Designing a minibinder against a Planctopirus DinB-like protein

Histidine is the signature residue of this site on the DinB-like domain-containing protein from Planctopirus, recurring along helices that lie beside a proline-rich loop.

The target sequence is: MQAMQIAVESLNMSSMVLKTYLDDLSEEEFLLPAGPGCHCAAWQLGHLISSANHMLEGLKPGSGMELPEGFSKAYSKAALESGVTPAYLAKADYFVLFDRVNEAARKLFLSMTEADLDQPGPSGFPPMFSTVGSIVVLIANHPLMHAGQFVPLRRELGKPIRI

The starting binder, a helical design of 76 residues, is: SLEGLPTDPDEALEAAEEGFNRYADAVESGNLDAMDIFDEALAEADEMEARLSGEAKAEMKEIIDELAYLNFLELV

Predicted complex (target, then binder):
């Protein structure tokens, strides 16, 4: 298995874990805080979609997808600090956008050679993400970083952890 | 063009730190233009870093790394 194929498998696994935690939430539960200091599922999916798209565009201009107008600003941490909340979408709409940005990511990853992964990454990432390959790993695993935040919500709702 | 950027090493480092502080303030205050402020600060620091040598270049790289790390915390 080549490194870019492993990156695709990692993205697919991290996304599956997140969806497993969220699939059985109602529309109302999608807007509950994930836990103390953790934002709701709607916000976290919007943030994940926006962040993934931003990182894809950093790796290769035009590799992301077209987002709804104002989406990236609406799901920014700056918007949270200003007390501005998005006009939240239906649950299904977040998964449509999430699936689209993941498809863009898989397409970009599979277009790369292993030599491409060793190249210096774009400016604006910290030193531990200095190569194209390290940023690919970040994109692939970012959903998993958020998935764990939903365990407290599931316990509060009396739902099984499932994974 | 980036014509207004200082060429003196100490002035360049001061300008880059001011750019970092503008971005940090934008994040803390919830300024919705924070990403545009980041992009500008990064582009200016990168341009000045390319013109520097020696110790000043190394110090500019440290400022760029701190700017990038602050933005990374906003991305994740």
């Amino acid at each position: 298995m080549q490194a870019m194929q492993i990156a695709v498998e990692s993205l697919n696994m991290s996304s599956m874990v997140l969806k497993t935690y969220l699939d059985d939430l109602s529309e109302e539960e999608f807007l509950l805080p994930a836990g103390p200091g953790c934002h709701c599922a709607a916000w976290q999916l919007g943030h994940l979609i926006s962040s993934a798209n931003h990182m894809l565009e950093g790796l290769k201009p035009g590799s992301g997808m077209e987002l709804p107008e104002g989406f990236s600003k609406a799901y920014s941490k700056a918007a949270l600090e200003s007390g501005v909340t998005p006009a939240y979408l239906a649950k299904a709409d977040y998964f449509v956008l999430f699936d689209r940005v993941n498809e863009a990511a898989r397409k970009l990853f599979l277009s790369m050679t292993e030599a491409d992964l060793d190249q210096p990454g774009p400016s604006g990432f910290p030193p531990m993400f200095s190569t194209v390959g390290s940023i690919v790993v970040l994109i692939a695993n970012h959903p998993l970083m958020h998935a764990g935040q939903f365990v407290p919500l599931r316990r509060e709702l009396g739902k099984p952890i499932r994974i | 063009s980036l014509e207004g950027l200082p060429t003196d090493p100490d002035e360049a480092l001061e300008a880059a730190e001011e750019g970092f502080n503008r971005y940090a303030d934008a994040v803390e205050s919830g300024n919705l233009d924070a990403m545009d402020i980041f992009d500008e600060a990064l582009a200016e620091a990168d341009e000045m870093e390319a013109r520097l040598s020696g110790e000043a270049k190394a110090e500019m790289k440290e400022i760029i790394d701190e700017l990038a790390y602050l933005n990374f915390l906003e991305l994740v």

All structures and binding effects described here come from prediction, not measurement. Each candidate is made from the current lead, initially the starting binder, and its changes carry forward only if it takes over that role.

The first candidate is F38M/Y69F/L75E. Binder Phe38 rests on target Gly124, and Tyr69 on target Pro126 and Met128. Leu75 touches target His54 while its backbone hydrogen-bonds to His47 and Ser51. Computationally, this candidate binds far less favorably than the current lead. Glu75 adds hydrogen bonds to target Ser51 and His54, but Met38 and Phe69 make no lasting contact. Lost loop packing and the cost of burying a charge may both contribute.

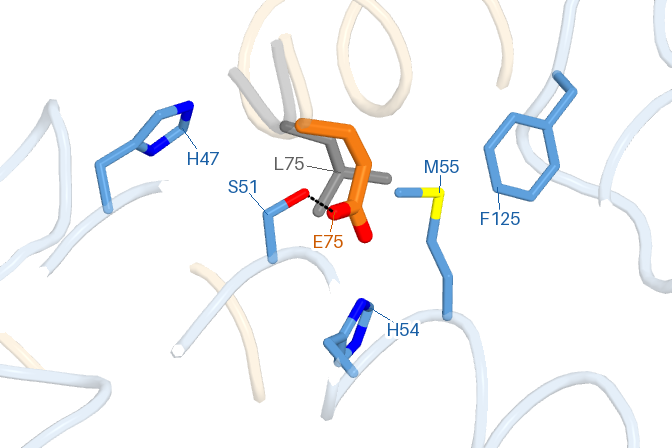
L75E is shown with the old side chain gray, the new one orange, and target His47, Ser51, His54, Met55 and Phe125 blue. Each close-up shows one of several predicted models, with close polar atoms joined by dashes; the text follows the consensus of the predictions, so the two can differ.

In D33K/D65I/V76M, binder Asp33 starts out salt-bridged to target Lys73, and Asp65 lies against target Pro127. The terminal Val76 touches target His142 and Met145, its backbone bonding to His47, His142 and His146. Calculations indicate that these changes strongly disfavor complex formation. No reliable pose emerges, so repulsion from target Lys73 and crowding at the terminus are only possibilities.

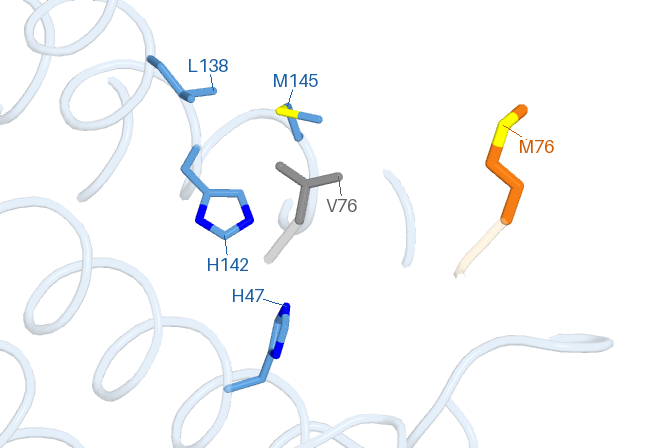
V76M is overlaid on the earlier pose, beside target His47, Leu138, His142 and Met145.

Y69H/L73Y/L75I revisits binder Tyr69, on the proline-rich loop, and Leu75, by the histidines, along with Leu73, whose backbone bonds to target Lys77. Swapping these in is predicted to leave a weaker binder. His69 still reaches the loop and Tyr73 keeps the backbone bond, but Ile75 loses target His47 and His54. Branching close to the backbone may fit poorly there.

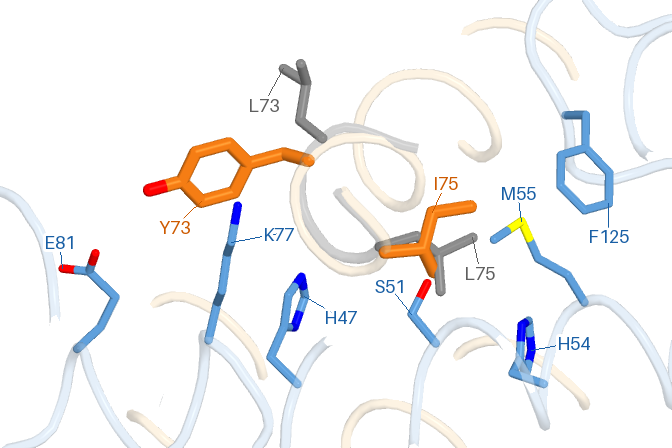
L75I and L73Y appear with target His47, Ser51, His54 and Lys77.

E28K/A68L replaces binder Glu28, which grazes target Glu81, and Ala68, which nestles against target Gly124, Phe125 and Pro126. In the model, this candidate binds less favorably than the current lead. Leu68 keeps those neighbors, but binder Leu42 and Asp46 lose their hold on the target's Ser123–Gly124 stretch. The larger side chain may prop the second helix away from the loop.

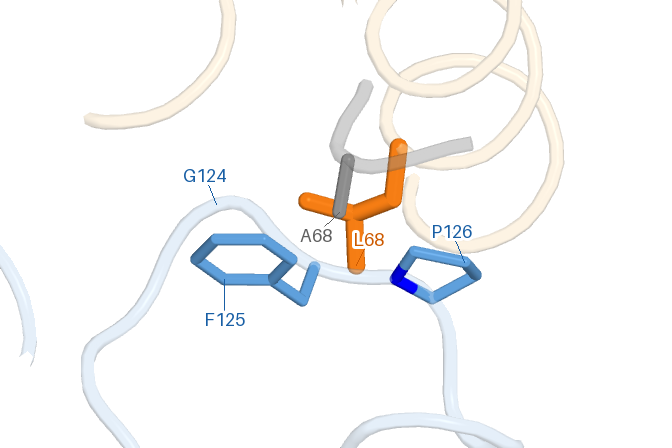
A68L is shown against target Gly124, Phe125 and Pro126.

E28R/D65V again alters binder Glu28, near target Glu81, and Asp65, on target Pro127. The calculations have the pair strongly disfavoring the complex. The binder cannot be placed with confidence, so no contacts explain the result.

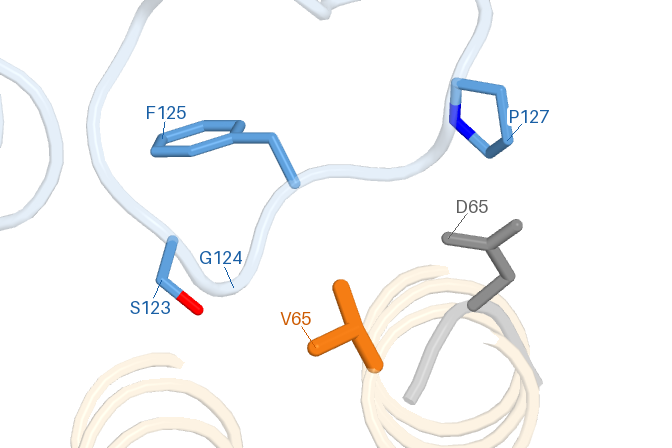
D65V is superimposed on the earlier pose, near target Ser123, Gly124, Phe125 and Pro127.

E28Y/D33E/F38S changes the binder's peripheral Glu28, its salt-bridge partner for target Lys73, and its ring on target Gly124. These changes are expected to leave a much weaker binder. The pose is unresolved, though serine plausibly cannot supply the packing of phenylalanine.

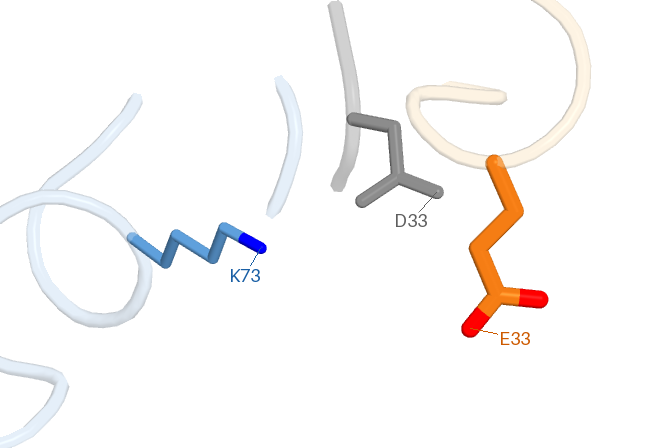
D33E is laid onto the earlier pose beside target Lys73.

L32E/D65N/F72Y involves binder Leu32 on target Ala79, Asp65 on target Pro127, and Phe72 among target Pro126, Phe129 and Leu138. Computed binding is comparable to that of the current lead. Glu32 touches target Lys73, Asn65 retains the proline contact, and Tyr72 keeps its neighbors while adding target Met128. The similar shapes at 65 and 72 probably preserve the fit.

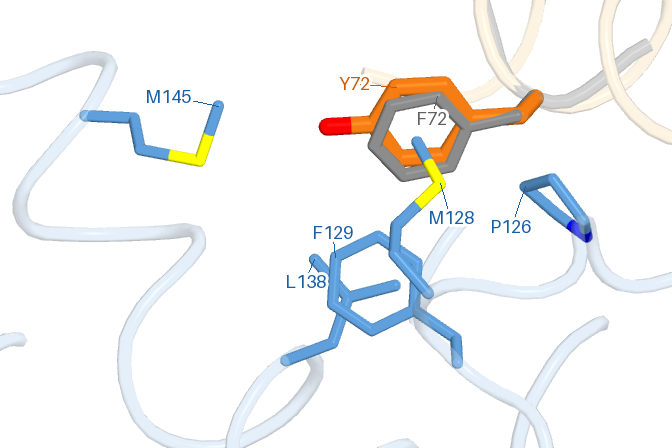
F72Y sits among target Pro126, Met128, Phe129, Leu138 and Met145.

G30I/D65P replaces a binder loop glycine that brushes target Ala78, Glu81 and Ser82, plus the aspartate on target Pro127. Calculations indicate that complex formation is strongly disfavored. No dependable pose is found. Backbone strain is a plausible cause, since proline disrupts helices and isoleucine cannot make every turn open to glycine.

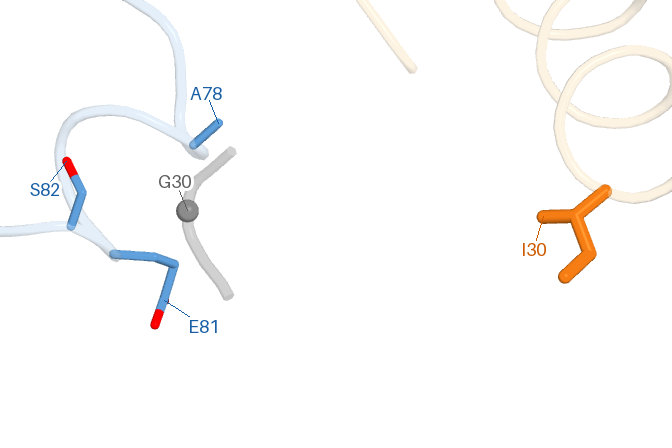
G30I is overlaid on the earlier pose with target Ala78, Glu81 and Ser82.

In L32P/M35Q/E74Q, the original binder residues lean on target Ala79, His54 and Lys77, respectively. The swap is predicted to leave an about equally good binder. Gln35 still meets target His54, while Pro32 and Gln74 only skim the surface, suggesting that the old packing at 32 and 74 matters little.

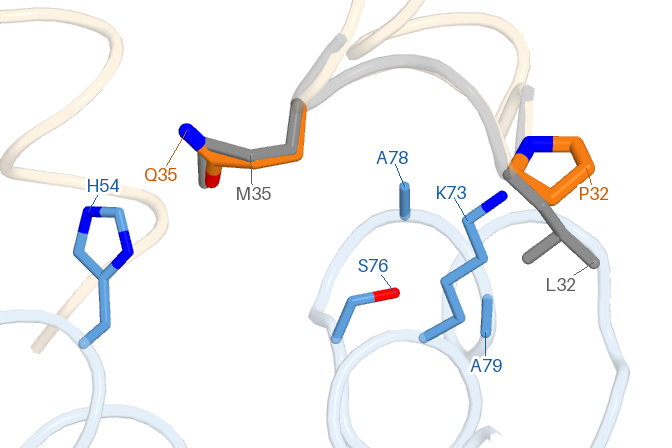
L32P and M35Q appear with target His54, Lys73, Ala78 and Ala79.

M35Q/A68S changes the binder's methionine on target His54 and its alanine against target Gly124, Phe125 and Pro126. Computationally, this candidate binds more favorably, and it becomes the current lead. Gln35 now just grazes the histidine, Ser68 lies on target Gly124 and Phe125, and binder Leu75 also reaches that phenylalanine. A small polar residue may seat well against the loop, although neither change is tested alone.

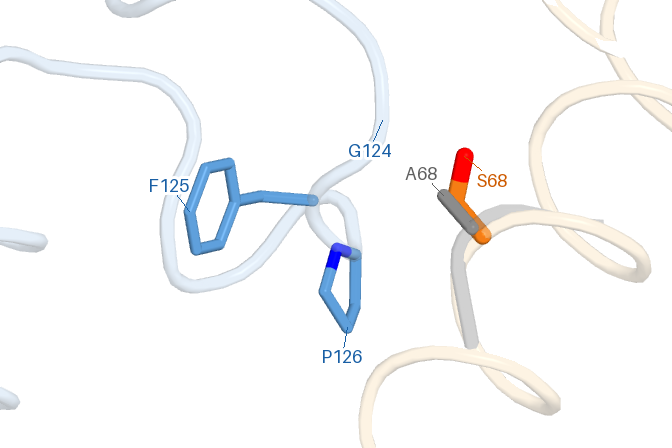
A68S is shown beside target Gly124, Phe125 and Pro126.

On this background, L42F/L73Q replaces binder Leu42, which covers target Ser123 and Gly124, and Leu73, backbone-bonded to target Lys77. The calculations indicate a large penalty to complex formation. Both new residues keep those contacts, but the pose shifts: binder Asp46 loses its hydrogen bond to target Ser123, and Ser68 leaves target Gly124. The ring at 42 may be too bulky for the original seating.

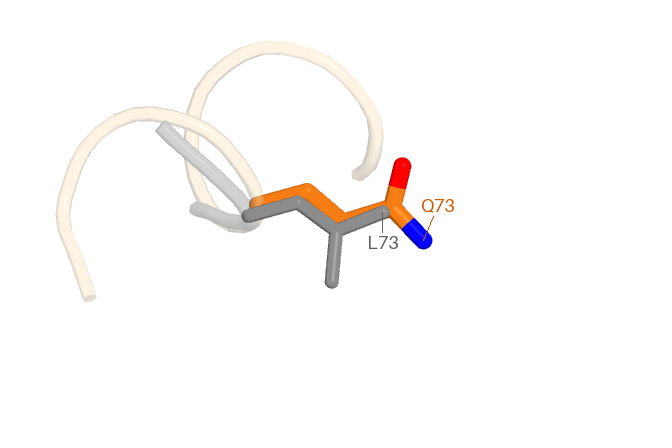
L73Q is shown with no target residue near enough to draw.

A34L/L42Q/E74D alters binder Ala34, which has no stable contact, Leu42 on target Ser123 and Gly124, and Glu74 on target Lys77. The expected result is a much weaker binder. Asp74 gains hydrogen bonds to the backbone of target Lys77 and Ala78, but Leu34 and Gln42 make only glancing contact. The new bonds apparently cannot offset the other effects, which include lost nonpolar packing at 42.

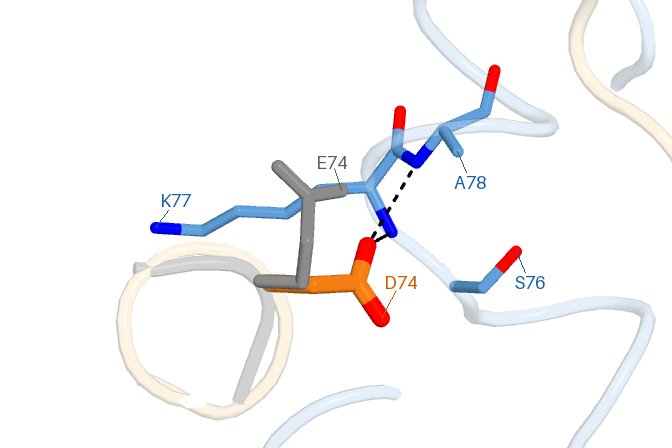
E74D appears beside target Ser76, Lys77 and Ala78.

S68K/L75V replaces binder Ser68, on target Gly124 and Phe125, and Leu75, now surrounded by target Ser51, His54, Met55 and Phe125. Modelled binding is far less favorable than for the current lead. Val75 retains only target His54 and the backbone bond to Ser51. Lys68 bonds to the backbone of target Ser123, but binder Leu42 and Asp46 disengage, as they do with Leu68. This suggests too much bulk at 68 and too little reach at 75.

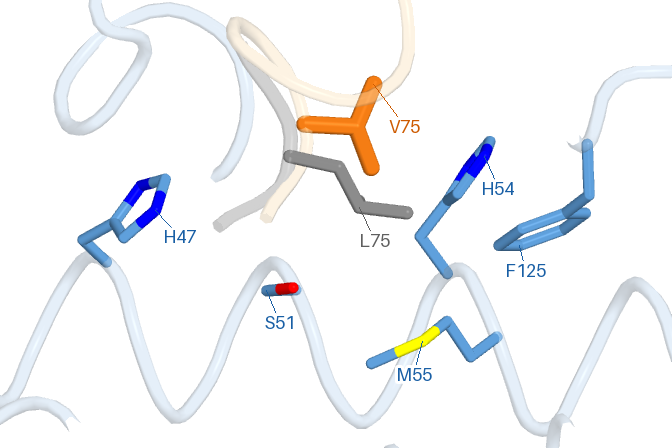
L75V is shown with target His47, Ser51, His54, Met55 and Phe125.

D65M/V76H changes the binder's aspartate on target Pro127 and its terminal valine against target His142 and Met145. Calculations indicate that the pair strongly disfavors the complex. No trustworthy pose results. As with methionine at 76, histidine may crowd the site, but both candidates also put a nonpolar residue at 65.

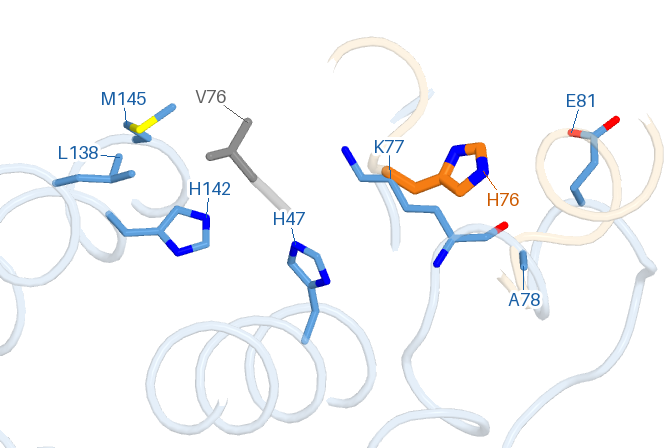
V76H is placed on the earlier pose, near target His47, Lys77, His142 and Met145.

In D36E/Y69E/N71H, binder Asp36 starts at the fringe of target Lys73, Tyr69 rests on target Pro126, and Asn71 brushes target Gly124. Swapping these in is predicted to give a stronger binder, which becomes the current lead. Glu36 forms a salt bridge with target Lys73, Glu69 lies along target Pro126 and Pro127, and His71 meets target His54, although binder Leu75 loses target Phe125. The longer acid at 36 and the ring at 71 probably reach partners their predecessors miss, but the credit belongs to the set.

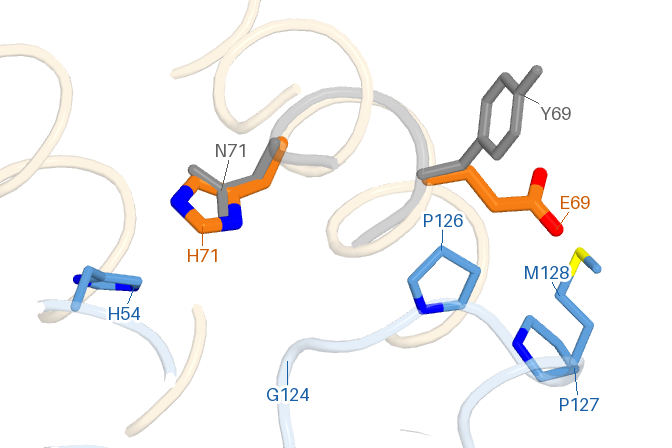
Y69E and N71H appear with target His54, Gly124, Pro126 and Pro127.

A12S/A45M/E74Q changes two binder alanines with no lasting target contact, and Glu74, now only lightly touching target His47 and Lys77. Computationally, this candidate binds comparably to the current lead, which stays. Ser12 and Met45 remain off the interface and Gln74 remains marginal, which likely explains the tie.

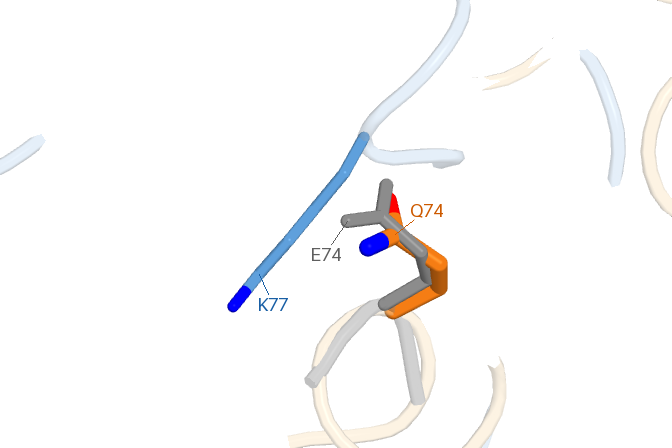
E74Q is shown next to target Lys77.

The best design overall carries M35Q/D36E/A68S/Y69E/N71H, has a confidently modelled interface, and is predicted to bind better than the start. Its sequence is: SLEGLPTDPDEALEAAEEGFNRYADAVESGNLDAQEIFDEALAEADEMEARLSGEAKAEMKEIIDELSELHFLELV

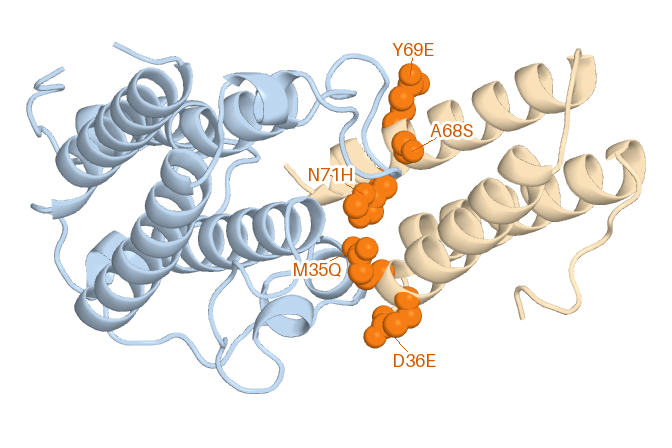
The final complex is shown with the target pale blue, the binder pale orange, and side chains that differ from the start as orange spheres.

The predictions favor a binder whose C-terminal backbone hydrogen-bonds to target His47, Ser51, His142 and His146, with leucine at binder position 75 and valine at 76. An aromatic residue at 72, phenylalanine or tyrosine, covers target Pro126, Phe129 and Leu138. Along the target's Ser123–Pro127 loop, they favor binder Phe38, Leu42 and Asp46, a small residue such as serine at 68, and aspartate or asparagine at 65. Binder Asp33 and Glu36 pair with target Lys73, while Glu69 lies on the target's prolines and His71 on target His54. Binder positions 32 and 35 appear more permissive, and 74 accepts glutamine.

The predictions argue against bulk at binder positions 68 and 76, a charged or beta-branched residue at 75, nonpolar residues or proline at 65, and giving up Phe38 or Leu42. These preferences are inferred from changes made in combination. Across them, added hydrogen bonds do not rescue predicted binding when packing against the target's loop is lost.